Mutants of a minibinder against an SsgA family regulator

The target is an SsgA family sporulation/cell division regulator.

Target sequence: MTDDRPDRRRESAMAETVPELLTDLRRLFARGSRETLRCRFRYSLGDPYAVAIDLILENGLSITWVVSRDLLSAGTRGPAGEGDFKVWPSCRHHSRRPCVYFSLDRPEGHVAFEAGLSEIRQWLDRTYDLVPAGRESELLDWDALADSLLGRG

Starting binder sequence: GFNFFYYYNKDGVIGSASKEEMIEMLVFLIKENVPSLSDEELEEIRETLEEFSPLELAKLLIKYSKLGVQ

Predicted complex (target, then binder):
């Protein structure tokens, strides 16, 4: 039997990345021009458990948070997080613009932000379309990491 | 500017760690998960990690610390 399969499926041609989400956050308890800041959410197959959040502050200052994808996703559906970092959605009876909040407690003070719930949840859903929950470990290879750091990979 | 580096465990985001702390955590994890590495190879790995930015180190630690997410 000849097993030539001229009919090829394009399963491996799926997108390798999720486009970045560029959005604005409202900084809670801020005044004037410091009320809104630009934000970028990033996800890659190289870091399947994590989301990188770039906070672009005024005057060129920037901060990058690297947080659990699952924690952030859980926070869009109900209060999530412990310790210094928390995420929670607005009440469902809130206005027609549902929001998600996230906060960081630090020794120097409390910082909190408000973002659009729908766009963050939709973006997270696209990351789970690419790498479903529970399948992240299939992308990890400790031996490959060691070989790469030794210049062998 | 301000650079805050966060990593997480099974309980969520713990907070930032220094670059040196992140390197030592990674070397420990690599040694535990690739026990065939010699001490010389581990030192080469440490030296390579010194060239990484703190953000890259945090992302590696988050990626490879399965205990922090599950």
């Amino acid at each position: 039997m000849t097993d030539d399969r001229p009919d090829r499926r394009r399963e491996s041609a799926m997108a390798e990345t999720v486009p970045e989400l560029l959005t604005d956050l409202r900084r809670l308890f801020a005044r004037g021009s410091r009320e809104t800041l630009r934000c970028r959410f990033r996800y890659s197959l190289g870091d399947p458990y994590a989301v990188a959040i770039d906070l672009i502050l005024e005057n060129g200052l920037s901060i990058t948070w690297v947080v659990s994808r699952d924690l952030l996703s859980a926070g869009t559906r109900g209060p999530a997080g412990e310790g210094d970092f928390k995420v929670w959605p607005s009440c469902r009876h809130h206005s027609r613009r549902p929001c998600v909040y996230f906060s960081l407690d630090r020794p120097e003070g409390h910082v909190a932000f408000e973002a659009g719930l729908s766009e963050i949840r939709q973006w997270l859903d696209r990351t789970y379309d690419l790498v479903p929950a529970g399948r992240e470990s299939e992308l990890l290879d400790w031996d490959a990491l060691a070989d790469s750091l030794l210049g062998r990979g | 500017g301000f650079n805050f580096f966060y990593y997480y465990n099974k309980d969520g985001v713990i907070g930032s760690a220094s670059k040196e702390e992140m390197i030592e955590m990674l070397v420990f994890l690599i040694k535990e998960n690739v026990p065939s590495l010699s001490d010389e190879e581990l030192e080469e790995i440490r030296e390579t990690l010194e060239e990484f930015s703190p953000l890259e180190l945090a992302k590696l630690l988050i990626k490879y610390s399965k205990l922090g997410v599950q």

Nothing here is measured in a lab: every structure and every outcome is a computed prediction.

Mutant 1. The starting design is the first template, meaning the best design so far. Its I45, in helix 2, rests against target A146, L149 and L150. Is the I45Y mutant predicted to bind worse than the template? Result: Yes, it is worse. No reliable bound structure emerges, so its contacts are unknown. A bulky ring with a polar tip may fit this nonpolar patch poorly.

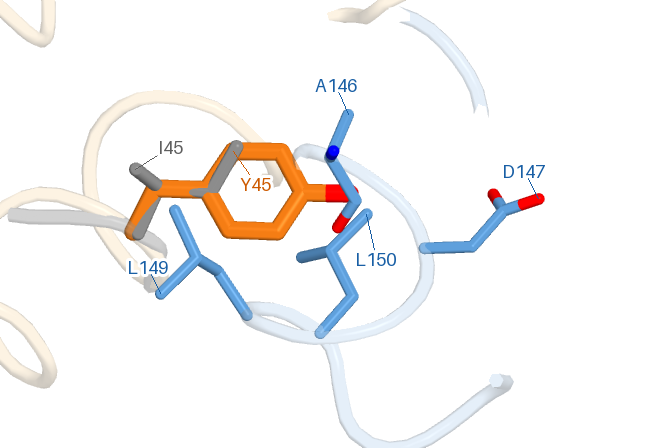
I45Y laid onto the template's pose, with the old side chain gray, the new one orange, and target A146, D147, L149 and L150 blue. Dashes in these pictures mark polar contacts in a single prediction; the text goes by what most predictions agree on, which may be fewer bonds.

Mutant 2. I45W puts tryptophan in place of the same isoleucine, beside target A146, L149 and L150. If built, would this mutant be expected to beat the template at binding? Result: Probably not; it would fall short. Again the binder cannot be placed with confidence. Both aromatic replacements lose, which suggests that the site has room only for a compact side chain. I45 stays.

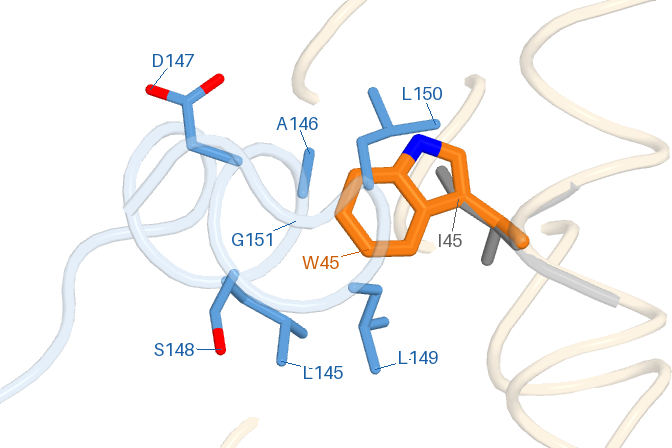
I45W laid onto the template's pose, beside the target stretch from L145 to G151.

Mutant 3. Binder K63, in helix 3, lies against target G46. Is K63Q likely to make the binder stickier toward the target? Result: No, predicted binding is about the same, and K63 stays. The glutamine keeps that contact, hydrogen-bonds to the G46 backbone and reaches target L140, while binder K66 meets target Y49. The new hydrogen bond may only replace one made with water.

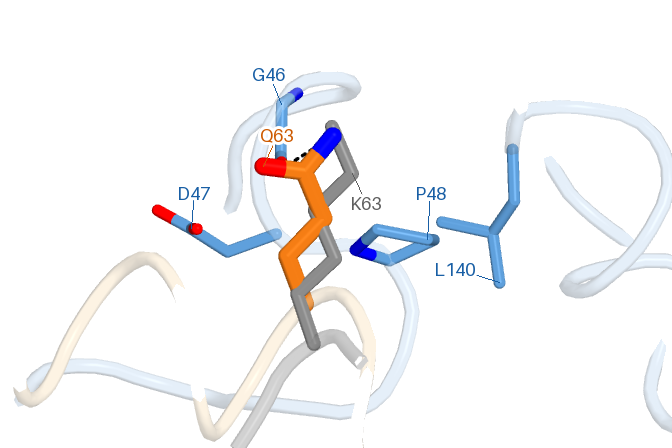
K63Q with target G46, D47, P48 and L140.

Mutant 4. Binder I62, also in helix 3, touches V66 on a target strand. Is the I62L mutant predicted to be a weaker binder than the template? Result: No, it is equivalent, and I62 stays. Leucine touches target A50 and V67 as well as V66. The two side chains match in size and are similarly hydrophobic, so they probably serve equally well here.

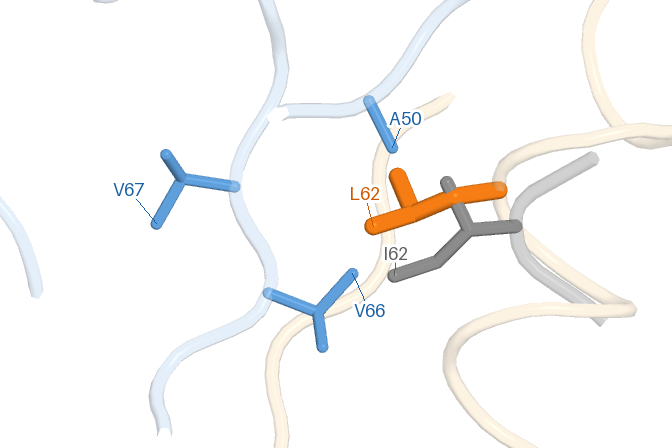
I62L with target A50, V66 and V67.

Mutant 5. I14Y changes a strand 2 residue with no steady hold on the target, and L29Y changes a helix 1 residue lying against target W142. Would the double mutant be expected to outbind the template? Result: Most likely, yes, and it becomes the new template. Y14 still makes no lasting contact, and Y29 remains against target W142. The binder shifts its position, and its K66 meets target Y49. Pairing two aromatic rings may help, but neither mutation is tested alone, so neither can take the credit.

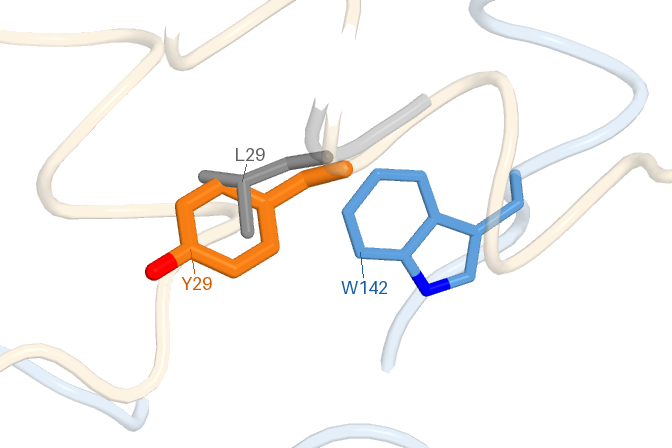
L29Y beside target W142, with the old binder laid onto the new pose.

Mutant 6. Binder E41, in helix 2, leans on target L150 and forms a salt bridge with target R152. Is E41F likely to tighten binding? Result: No, predicted binding is essentially unchanged, and E41 stays. Phenylalanine keeps the L150 contact but cannot form the salt bridge. Nonpolar packing may roughly make up for the lost charge pair.

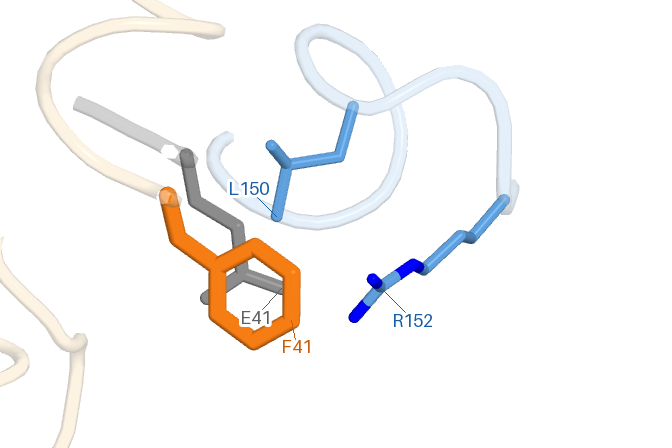
E41F with target L150 and R152.

Mutant 7. In the current template, Y8 in strand 1 sits against target V66. Is the Y8F mutant predicted to bind less well? Result: Yes, it is worse, and Y8 stays. Phenylalanine still touches target V66, and its backbone gains a hydrogen bond to the backbone of target T64. The tyrosine hydroxyl seems to matter, but the contacts do not show why.

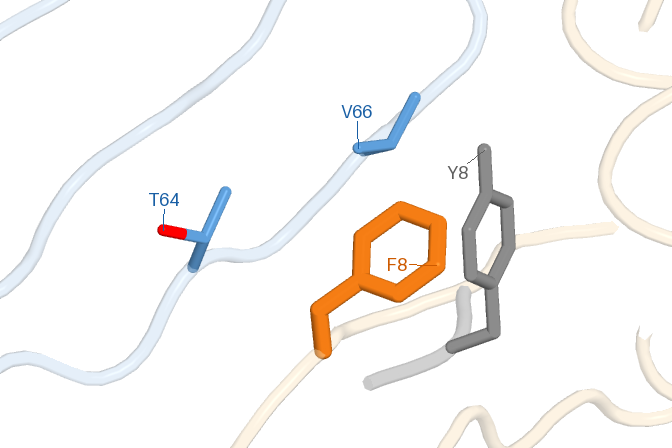
Y8F near target T64 and V66, with the old binder laid onto the new pose.

Mutant 8. Binder L67, in the loop after helix 3, makes a backbone hydrogen bond to target S68. Assuming L67F were built, would it be expected to beat the template? Result: Most likely, yes, and by a wide margin; it becomes the template. Phenylalanine keeps the hydrogen bond and settles against target Y49, A50, V67 and S68, while binder K66 gains a salt bridge with target D70. The broad, flat ring probably covers a largely nonpolar surface that leucine leaves unused.

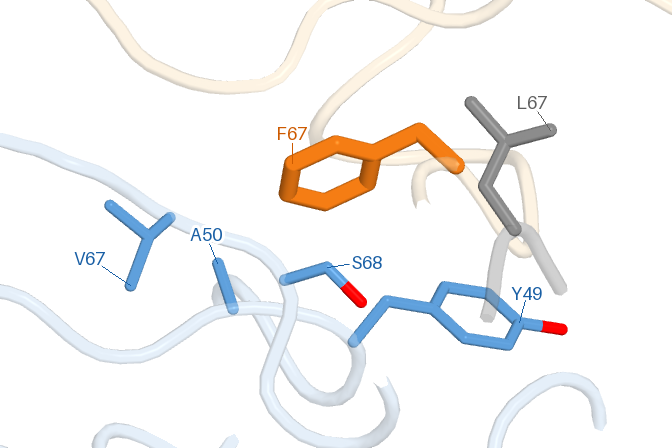
L67F with target Y49, A50, V67 and S68.

Mutant 9. In binder helix 3, K63 now hydrogen-bonds to the backbone of target G46 and touches target L140, while Y64 lies against target L140, W142 and L145. Are K63A and Y64I together likely to make the binder stickier? Result: No, it is predicted to be far less sticky, and both are dropped. A63 has no steady contact, and I64 only grazes target L140. The pose shifts: binder F5 and Y8 pick up target F85 and T64 respectively, but binder K66 loses its salt bridge and F67 leaves target Y49 and A50. Removing the tyrosine ring from a hydrophobic cluster is a plausible cause, though K63A may share the blame.

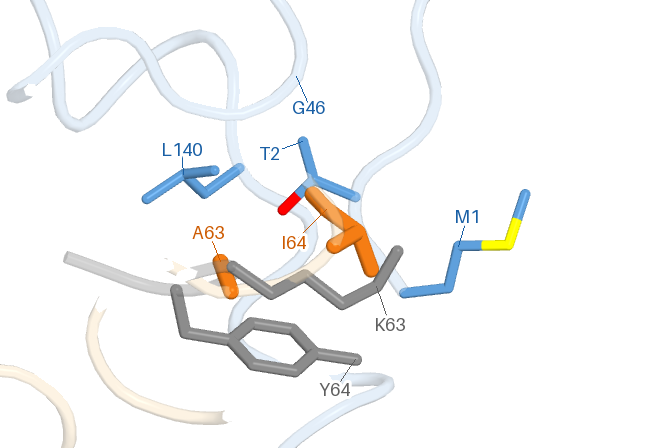
K63A and Y64I with target M1, T2, G46 and L140, the old binder laid onto the new pose.

Mutant 10. Binder P54, early in helix 3, has no consistent contact with the target. Is the P54I mutant predicted to bind worse than the template? Result: No, it is better, and it becomes the template. Isoleucine makes no steady contact either, so direct packing does not explain the gain. It may act through the binder's own fold, perhaps by adjusting how helix 3 sits.

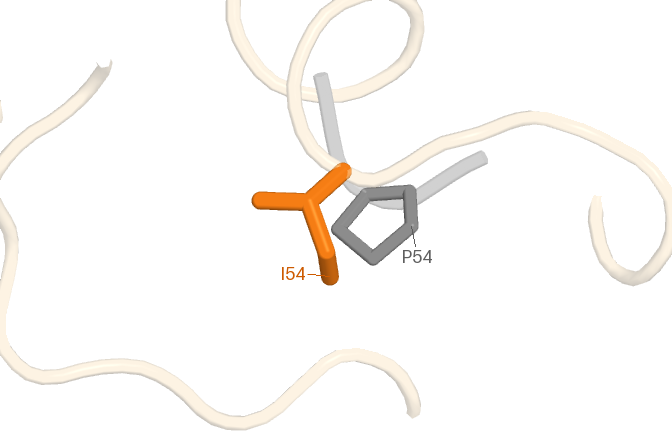
P54I, with no target residue close enough to be drawn.

Mutant 11. Binder F5, in the loop before strand 1, rests on target L71, G81 and E82. Would F5Q be expected to bind better than the template? Result: Probably not; they would be even, and F5 stays. Glutamine instead touches target G83 and hydrogen-bonds to the backbone of target G83, D84 and F85. These polar bonds appear to compensate for the lost ring packing.

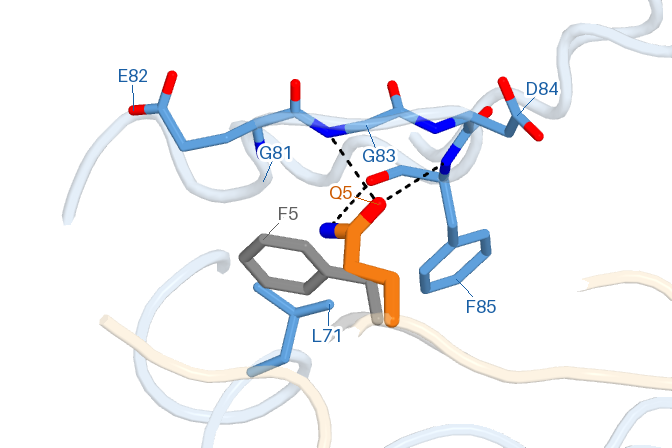
F5Q with target L71 and the stretch from G81 to F85.

Mutant 12. In the binder's last loop, F67 covers target Y49, A50, V67 and S68, and G68 just brushes target S68. Are F67I and G68A together likely to strengthen binding? Result: No, predicted binding is far weaker, and neither is kept. I67 finds no stable contact, and A68 only skims target L71. The result fits a need for a ring at position 67, where leucine also does much worse, although replacing the flexible glycine could strain the loop too.

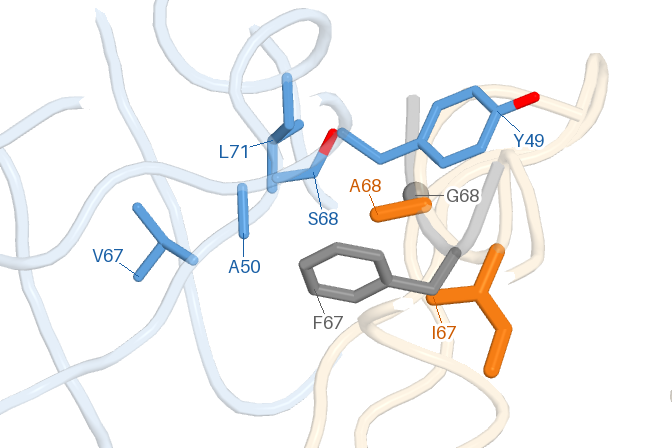
F67I and G68A with target Y49, A50, V67, S68 and L71.

Mutant 13. Binder V69, near the end of the chain, sits against target D70 and L71. Is the V69R mutant predicted to be worse at binding than the template? Result: Yes, it is worse, and V69 stays. Arginine makes only glancing contact with target L71, G81 and E82, and forms no salt bridge despite the acidic residues nearby. The long, flexible side chain probably gives up valine's close fit for little in return.

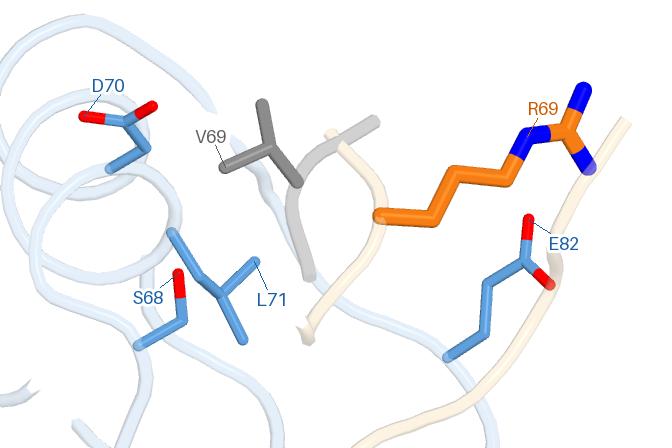
V69R with target S68, D70, L71 and E82.

Mutant 14. Binder K66, in the loop after helix 3, lies against target Y49, its only steady partner in the current template. If K66F were built, would it be expected to outbind the template? Result: Probably not; it would fall far short, so K66 stays. Phenylalanine holds no lasting contact. The pose shifts, bringing binder S65 against target Y49, binder I45 against target A146 and binder V69 against target L104. A rigid ring may be unable to lie where the slender lysine does.

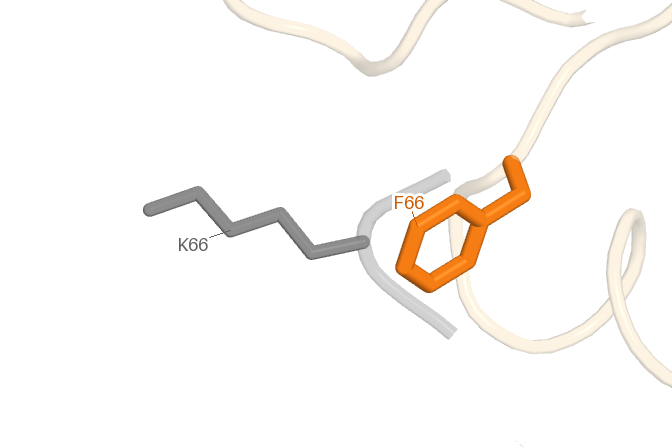
K66F, with the old binder laid onto the new pose and no target residue close enough to be drawn.

Mutant 15. Binder Y6, in strand 1, lightly touches target V66 and V67. Is Y6W likely to make the binder stickier? Result: No, the prediction is about the same, and Y6 stays. Tryptophan touches the same two residues just as lightly. The position probably lies at the rim of the interface, where a larger ring adds little.

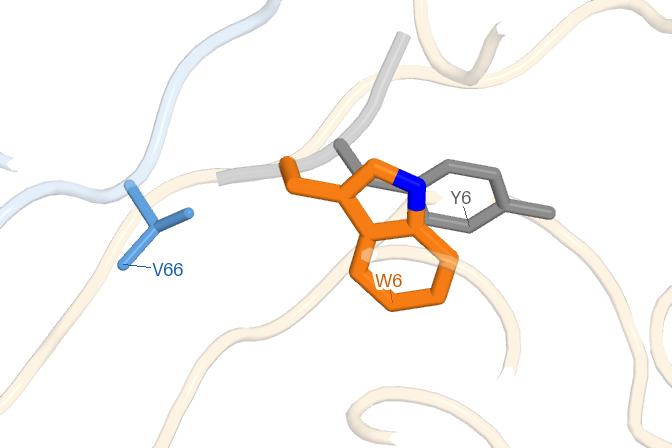
Y6W with target V66.

Mutant 16. Binder L37, in the loop between helices 1 and 2, presses on target A146. Is the L37V mutant predicted to bind more weakly than the template? Result: Yes, it is worse, and L37 stays. Valine scarcely reaches target A146, although binder V34 now touches that residue. Leucine's extra length is probably needed to meet so small a side chain.

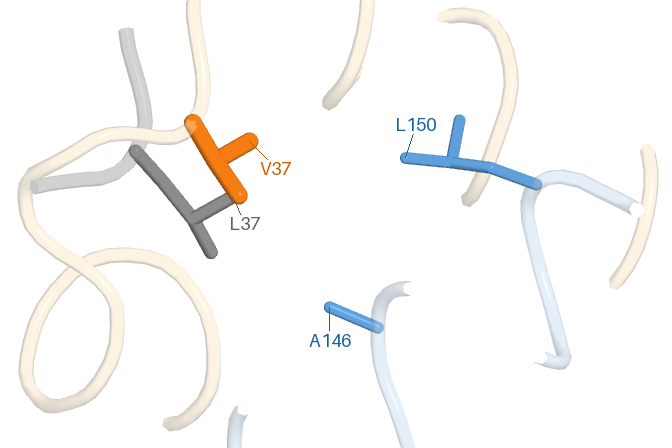
L37V with target A146 and L150.

Mutant 17. F5E replaces the binder loop residue resting on target L71, G81 and E82, and K66Q replaces the one against target Y49. Would this pair be expected to beat the template at binding? Result: Probably not; it would fall far short, and both are dropped. E5 makes only faint contact with target D84, while Q66 still lies against target Y49. Since uncharged glutamine is tolerated at position 5, repulsion from target E82 and D84 is a plausible cause. Losing the lysine's positive charge near target D70 may also matter, and the two effects cannot be separated.

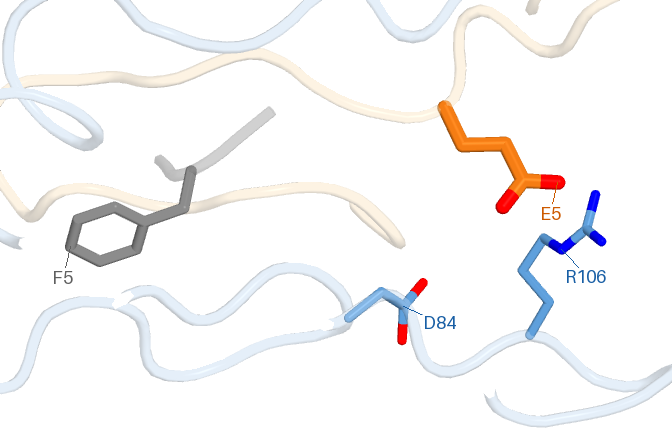
F5E near target D84 and R106, with the old binder laid onto the new pose.

The best design overall is mutant 10, which carries I14Y, L29Y, P54I and L67F. It is predicted to bind far better than the starting design, and its interface is modelled with confidence.

Final binder sequence: GFNFFYYYNKDGVYGSASKEEMIEMLVFYIKENVPSLSDEELEEIRETLEEFSILELAKLLIKYSKFGVQ

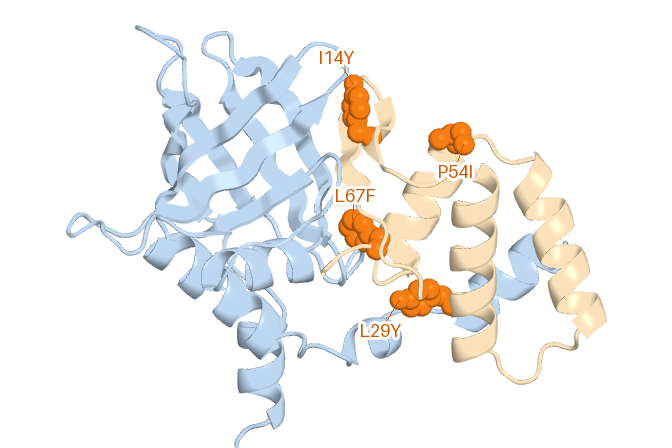
The whole final complex, with the target pale blue, the binder pale orange and the side chains that differ from the start as orange spheres.

What does this target want from a binder? The predictions favor well-fitted, mostly nonpolar packing on two surfaces. On the first, target L140 to L150, they favor binder Y64 against L140, W142 and L145, supported by binder Y29, I30, N33 and V34. Further along, they favor a leucine at binder position 37 to reach target A146, and a compact isoleucine at 45 against target L149 and L150, flanked by binder E44, T48, L49 and F52.

On the second surface, around target Y49, A50 and W65 to L71, they favor a phenylalanine ring at binder position 67, the clearest single gain, with lysine at 66, a small nonpolar valine at 69 and tyrosine at 8. Binder Y7 also lies against target W65 and D84, though it is never varied. Away from the interface, isoleucine is favored over proline at 54. Binder positions 5, 6, 41, 62 and 63 each accept an alternative with no clear change.

The predictions argue against large aromatics at binder position 45, valine at 37, phenylalanine at 8 or 66, and arginine at 69. On the evidence of paired mutations, they also caution against losing the rings at 64 and 67, and against placing a negative charge at 5, beside the target's acidic loop.